Side-chain substitutions in a nanobody against (4S)-4-hydroxy-5-phosphonooxypentane-2,3-dione isomerase

The surface that this nanobody covered on its target, (4S)-4-hydroxy-5-phosphonooxypentane-2,3-dione isomerase, was mostly helical, with a stretch of strand alongside, and mixed nonpolar side chains with polar and charged ones. All structures here were modeled, and all outcomes were predicted from them rather than measured.

Target sequence: MFAVVVTLNFDPATEDEFMPLMRENVRATFHNEPGCHQFDLCTDPDRPGEVFLYETYEDAAAFQTHLKTPHFLAFDAAVQHLVTGRDVRTFVNVSAHPNPNAATQ

Starting nanobody: DVQLVESGGGLVQPGGSLRLSCAASGFTFSDYVMGWFRQAPGKEREFIGAISADGSDTFYAVSEKGRFTISRDNSKNTLYLQMNSLRPEDTAVYYCAALFIDEETYTRITYWGQGTLVTVSS

In silico complex, binder last:
């Protein structure tokens, strides 16, 4: 399992332009990338103009595949003029602890 | 040097069709995801769609609604946009783009063409 942690900043005045593009990237990633296991889009109303992404992939190669997809590269190009800051961290060692009761049904 | 040259723009009546081409040189075309964008007067540049490096996978903006088709011919280093059922709202300068993110630095690289004007008018 390979984790990717991203913080993106953008001008809060452009939220109505930025957020639909980000949500489509999340949707397209799940529909088109079986190697993506988790993609959480986090926001906080006390920190406008910030999104936090928690992503997990099968492995580092699955993340490299994500970086080459049409939907990610389209998203990246479309938001390039809106983004004011970006921090990306990756983790090769992930100790995942899923809730053992989540799939009892 | 990377060069992208669009062609095929022009004046077309509403309901008509047009095929745009983008000739690529100065890079290994088959290694890049390619996209089409447009910019109408007084508006921001708008994404139309993108196609994977080998041509096997395409992704379109929701607003396109199936009127536009992206294809590529890697043996000719050429990207295409087929536009059908054109409307006055499709009047814009159309750009092709080569899209890349460096895998080690996550640096965004976008190479833009010069653009070709499409005018849809009665």
């Amino acid at each position: 399992m390979f984790a990717v942690v991203v913080t993106l900043n953008f001008d809060p005045a452009t939220e109505d332009e930025f957020m639909p593009l980000m949500r489509e990237n999340v949707r397209a990633t799940f529909h088109n990338e079986p190697g993506c296991h988790q993609f959480d889009l986090c926001t906080d109303p006390d920190r406008p103009g910030e999104v936090f992404l928690y992503e997990t992939y099968e492995d580092a190669a699955a993340f490299q595949t994500h970086l080459k997809t049409p939907h990610f590269l389209a998203f990246d190009a479309a938001v390039q003029h809106l983004v004011t800051g970006r921090d990306v961290r990756t983790f090769v060692n992930v100790s995942a602890h899923p809730n053992p009761n989540a799939a009892t049904q | 040097d990377v060069q992208l040259v669009e062609s095929g723009g022009g004046l077309v009546q509403p309901g008509g069709s047009l095929r745009l081409s983008c000739a690529a040189s100065g890079f290994t075309f088959s290694d890049y995801v390619m996209g089409w964008f447009r910019q109408a007067p007084g508006k921001e540049r708008e994404f139309i769609g993108a196609i994977s490096a080998d041509g096997s996978d395409t992704f379109y903006a929701v607003s396109e609604k199936g009127r536009f088709t992206i294809s590529r011919d890697n043996s000719k280093n050429t990207l295409y946009l087929q536009m059908n059922s054109l409307r006055p709202e499709d009047t814009a300068v159309y750009y092709c783009a080569a899209l890349f993110i460096d895998e080690e630095t996550y640096t965004r690289i976008t190479y833009w063409g010069q653009g070709t004007l499409v005018t849809v008018s009665s």

Numbering is sequential along each chain and follows no antibody scheme. Each trial was made from, and compared with, the best design so far, called the template.

Trial 1 put phenylalanine in place of Ala50 in CDR2 and alanine in place of Glu103 in CDR3, and predicted affinity was lower. Ala50 had rested against the target's Pro70, while Glu103 had formed a salt bridge with target Lys68. The variant could not be placed reliably, so crowding and the loss of that charge pair remained only possible causes.

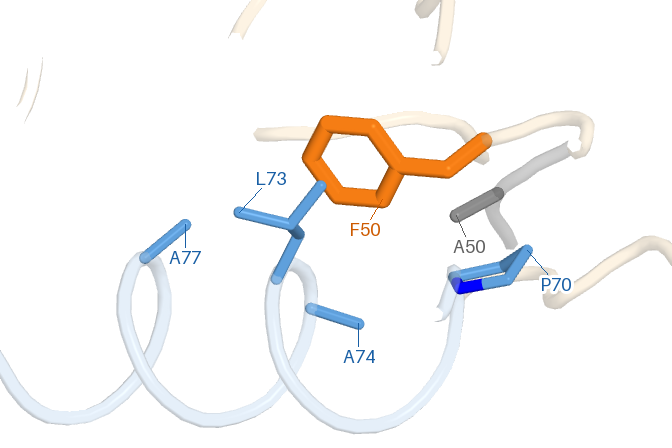
Phenylalanine (orange) in place of Ala50 (gray), with target Pro70, Leu73, Ala74 and Ala77 (blue). The close-ups each come from a single predicted structure, whose polar contacts are dashed; some don't hold up in repeat predictions, and the text doesn't count them.

With alanine in place of Val33 in CDR1 and methionine in place of Ser52 in CDR2, trial 2 was expected to give a much weaker binder. Both original residues had touched target Pro70, and Val33 also met target Leu73. No dependable complex emerged to show whether the smaller alanine left a gap or the longer methionine lacked room.

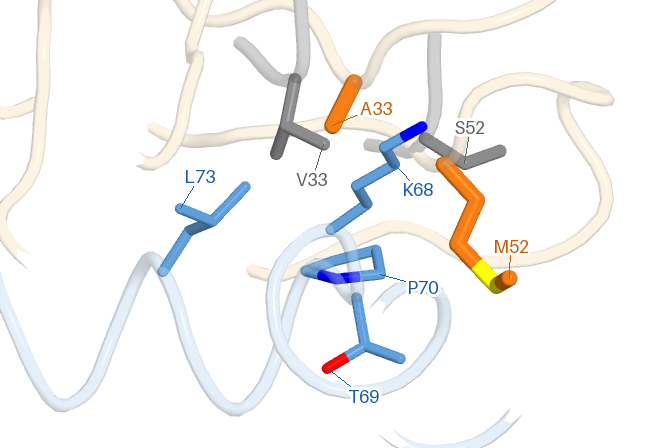
Alanine in place of Val33 and methionine in place of Ser52, with target Pro70 and Leu73.

Trial 3, glutamate in place of Phe59 in CDR2 and tryptophan in place of Glu103, left predicted affinity about the same. Glu59 kept contact with target Pro70 and His71, traded target Ala28 for Ala74, and sat near the like-charged target Glu24. Trp103 gave up the salt bridge but lay against target Gln64, Leu67 and Lys68. Gains and losses may have canceled, and the template stayed.

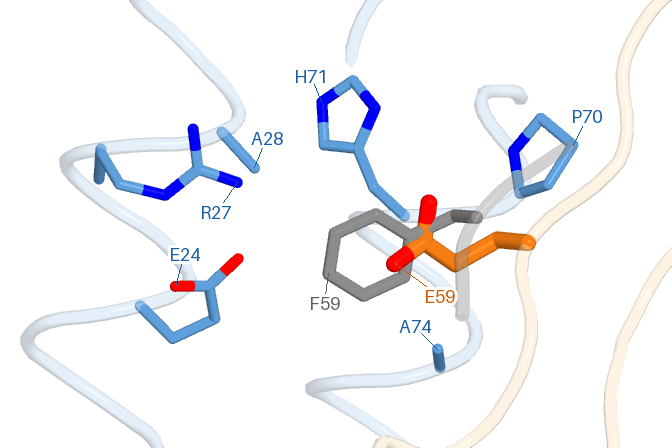
Glutamate in place of Phe59, with target Glu24, Ala28, Pro70 and His71.

In trial 4, tryptophan in place of Val33 and proline in place of Phe59 were computed to be strongly unfavorable. Both original side chains had bordered target Pro70. Tryptophan is much bulkier than valine and proline can distort a strand, but the binding position was too uncertain to confirm either effect.

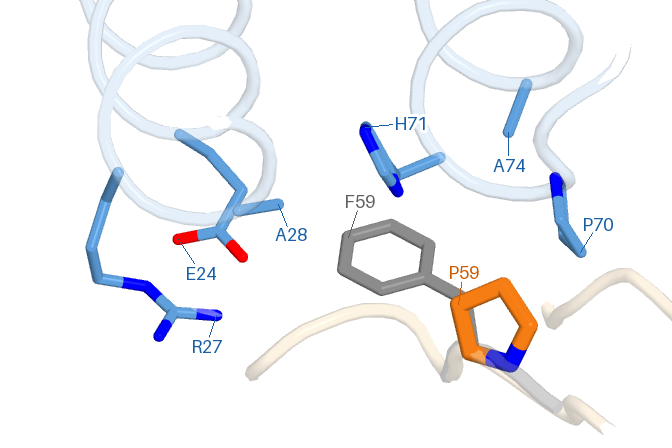
Proline in place of Phe59, laid onto the template's pose, with target Glu24, Ala28, Pro70 and His71.

Trial 5 put proline in place of Arg108 in CDR3, and predicted affinity was higher. The arginine had formed a salt bridge with target Asp76, but lay close to another positive charge, target Arg86. Proline fitted against both and against target Gln80. Relief from repulsion, perhaps with a stiffer loop, apparently outweighed the lost bridge. This variant became the template.

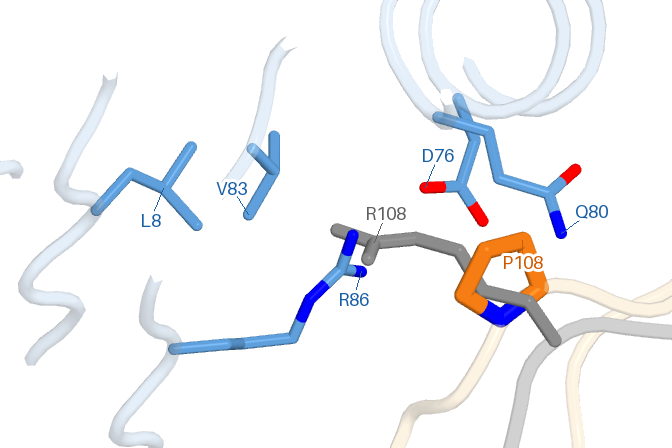
Proline in place of Arg108, with target Asp76, Gln80 and Arg86.

Alanine in place of Val33 and isoleucine in place of Leu99 in CDR3, in trial 6, were predicted to be very harmful. Ala33 lost valine's contact with target Pro70 and only grazed target Leu73. Ile99 still met target Leu73 and added target Asp76, so the contacts suggested a hollow at binder position 33.

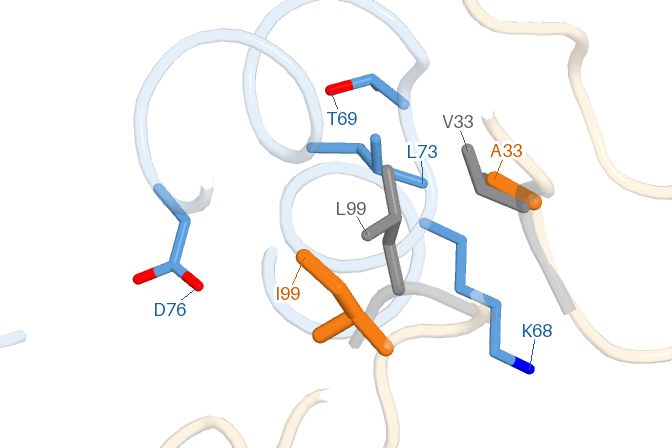
Isoleucine in place of Leu99 and alanine in place of Val33, with the template laid onto the new pose beside target Leu73 and Asp76.

Trial 7 combined phenylalanine in place of Leu99 with glutamate in place of Pro108 and was computed to be unfavorable. Phe99 kept target Leu73 and added target Ala77. Glu108 made hydrogen bonds with target Ala77 and Gln80, but brought a negative charge close to target Asp76. That repulsion may have outweighed the new contacts, although neither substitution was tested alone.

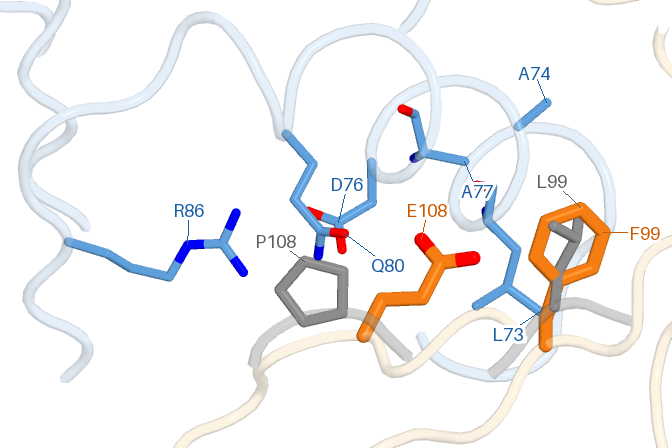
Glutamate in place of Pro108 and phenylalanine in place of Leu99, with target Leu73, Asp76, Ala77 and Gln80.

With asparagine in place of Val33 in trial 8, predicted affinity was far lower. Valine had nestled against target Pro70 and Leu73, whereas the variant had no convincing placement. Asparagine is similar in size but polar, which suggested that this spot needed a nonpolar side chain.

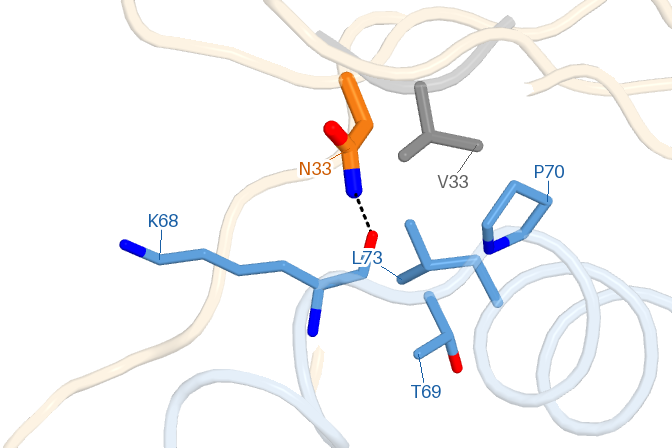
Asparagine in place of Val33, with target Pro70 and Leu73.

Trial 9, alanine in place of Tyr106 in CDR3, was expected to give a far weaker binder. The tyrosine had covered target Phe63, Leu67 and Val88, a nonpolar patch that a methyl group could hardly span. The variant's complex was uncertain, but this lone substitution pointed to the ring as an anchor.

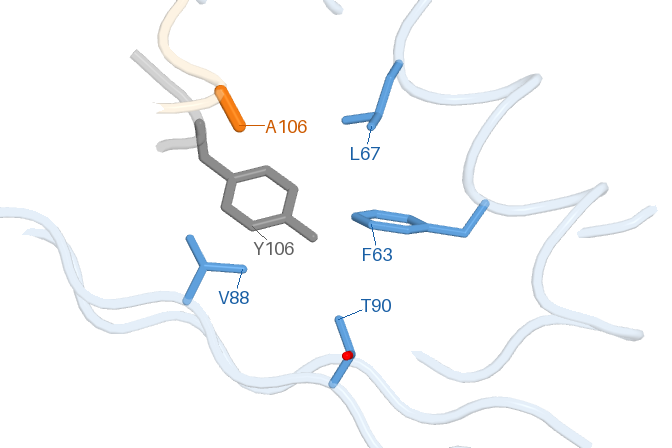
Alanine in place of Tyr106, laid onto the template's pose, with target Phe63, Leu67 and Val88.

In trial 10, arginine in place of Ala50 and tyrosine in place of Pro108 were predicted to be highly harmful. Large side chains replaced compact ones that had faced target Pro70 and the area around target Asp76, respectively. Crowding at either site was plausible, though there was no trustworthy complex in which to check it.

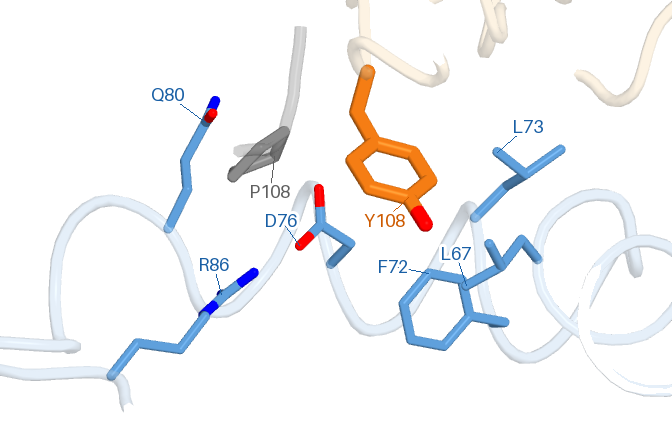
Tyrosine in place of Pro108, with target Asp76, Gln80 and Arg86.

Trial 11 put serine in place of Ile51 in CDR2 and valine in place of Leu99, a pairing computed to be unfavorable. Binder position 51 only brushed target Pro70 before and after, and Val99 still met target Leu73. Elsewhere, the binder's Phe59 lost target Glu24 and Ala28, hinting at a shift in how the nanobody sat.

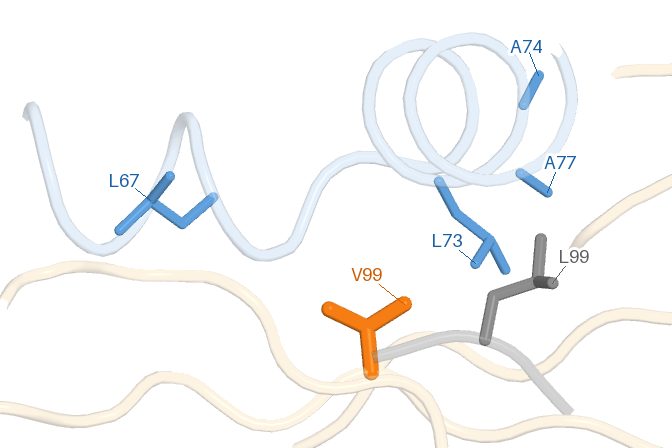
Valine in place of Leu99, with target Leu73, Ala74 and Ala77.

Isoleucine in place of Ser52 and tryptophan in place of Phe59 gave trial 12 a much lower predicted affinity. Both substitutions enlarged residues that already touched target Pro70. Space there may have been limited, but the modeling did not settle on a binding position.

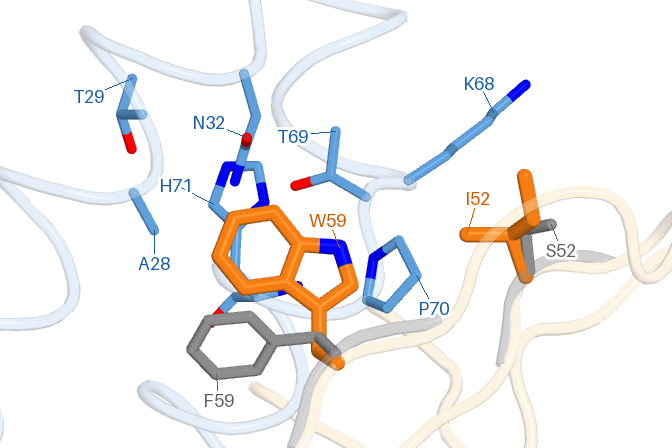
Tryptophan in place of Phe59 and isoleucine in place of Ser52, laid onto the template's pose, with target Ala28, Pro70 and His71.

Trial 13 tested isoleucine in place of Leu99 alone, and it was predicted to be harmful. Both isomers touched target Leu73, so the contacts explained little, though branching nearer the backbone may have fitted less well. The penalty was smaller than in trial 6, implying that the binder's Ala33 had added to the loss there.

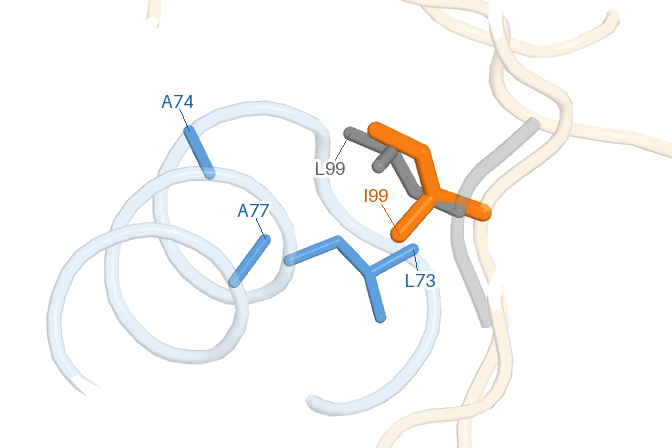
Isoleucine in place of Leu99, with target Leu73, Ala74 and Ala77.

In trial 14, isoleucine in place of Asp57 in CDR2 and valine in place of Leu99 were computed to be very unfavorable. They kept their respective contacts with target Pro70 and Leu73, and changes elsewhere matched those of trial 11, which shared the valine. The larger penalty cast suspicion on the binder's Ile57, for reasons the contacts did not reveal.

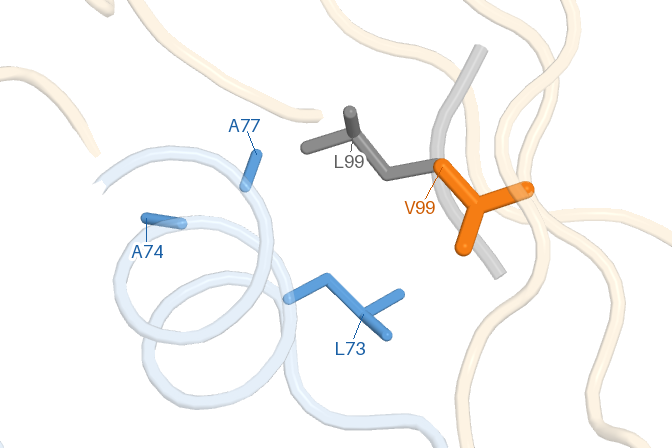
Valine in place of Leu99, with target Leu73, Ala74 and Ala77.

Trial 15, arginine in place of Phe100 and valine in place of Ile101, both in CDR3, was expected to give a stronger binder. Arg100, like the phenylalanine, scarcely reached target Leu73, and Val101 kept target Phe72 while losing target Leu67. The binder's Thr110 gained a hydrogen bond to target Gln80, so the loop may have settled differently, though neither substitution could be credited alone. Both entered the template.

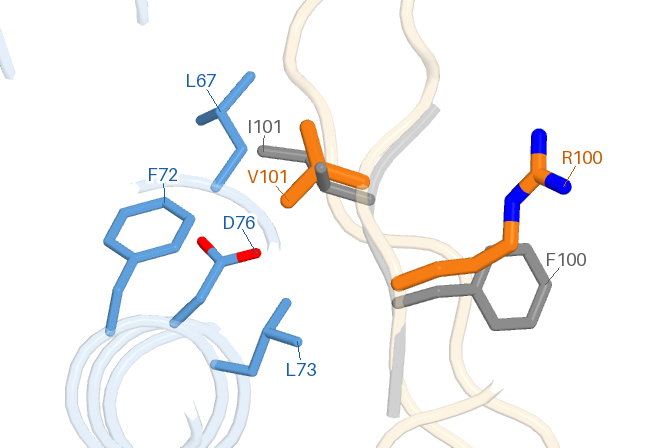
Valine in place of Ile101 and arginine in place of Phe100, with target Leu67, Phe72 and Leu73.

With glutamate in place of Asp57 and leucine in place of Arg100 in trial 16, predicted affinity was lower. Glu57 made fuller contact with target Pro70, while binder position 100 stayed at the fringe. The hydrogen bond from binder Thr110 disappeared, and the binder's framework Glu44 came near the like-charged target Glu17. Either indirect change may have contributed.

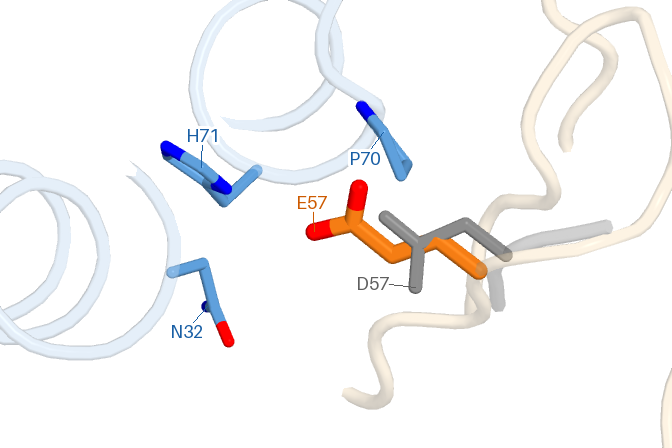
Glutamate in place of Asp57, with target Asn32, Pro70 and His71.

Trial 17 put tyrosine in place of Val101 and glutamine in place of Glu103, which together were predicted to be helpful. Where valine had touched only target Phe72, the larger ring also reached target Leu67 and Asp76. Glu103 had no steady partner in the template, whereas Gln103 formed a hydrogen bond with target Gln64. Either gain could have mattered, and both substitutions were kept, even though binder Glu44 again approached target Glu17.

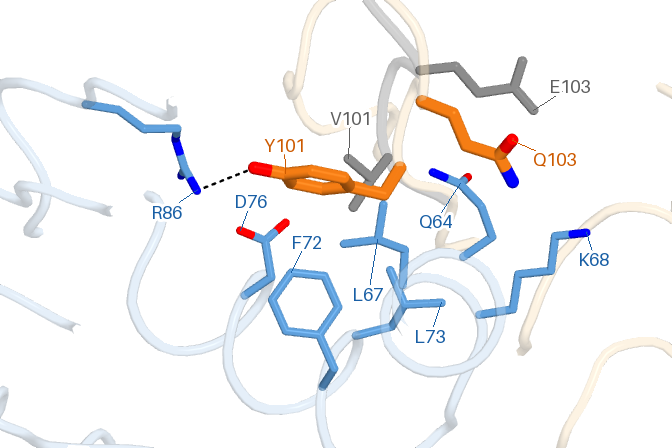
Tyrosine in place of Val101 and glutamine in place of Glu103, with target Gln64, Leu67, Phe72 and Asp76.

That variant was the best overall, differing from the start by Arg100, Tyr101, Gln103 and Pro108, all in CDR3. Its predicted affinity was far higher than the starting design's, and its interface was modeled with moderate confidence.

Final nanobody: DVQLVESGGGLVQPGGSLRLSCAASGFTFSDYVMGWFRQAPGKEREFIGAISADGSDTFYAVSEKGRFTISRDNSKNTLYLQMNSLRPEDTAVYYCAALRYDQETYTPITYWGQGTLVTVSS

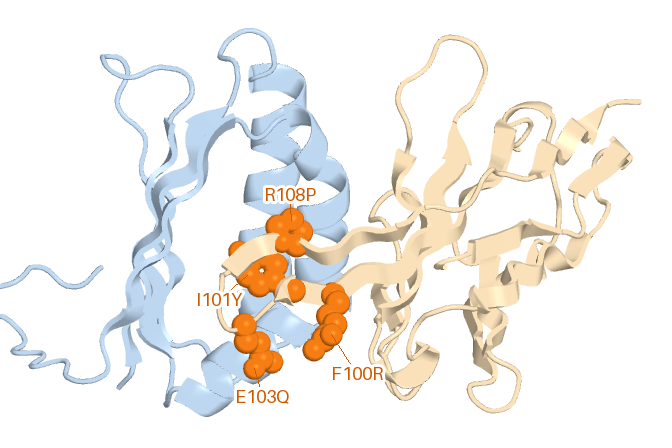
The final complex, with the target pale blue, the binder pale orange and side chains that differ from the start as orange spheres.

Around the target's Pro70 and Leu73, the predictions favored a close nonpolar fit from the binder's Val33 and Leu99, supported by small residues at 50 and 52 and phenylalanine at 59. They disfavored a polar or smaller side chain at 33 and beta-branched ones at 99. Extra bulk at 33, 50, 52 or 59 also fared poorly, although it was tested only in paired substitutions.

Further along the binder's CDR3, the predictions favored Tyr106 against target Phe63 and Val88, and a compact, uncharged proline at 108, where either charge risked repulsion from target Asp76 or Arg86. On paired evidence, they also favored arginine at the peripheral position 100, an aromatic ring at 101 against target Leu67 and Phe72, and a neutral hydrogen-bonding side chain at 103 facing target Gln64.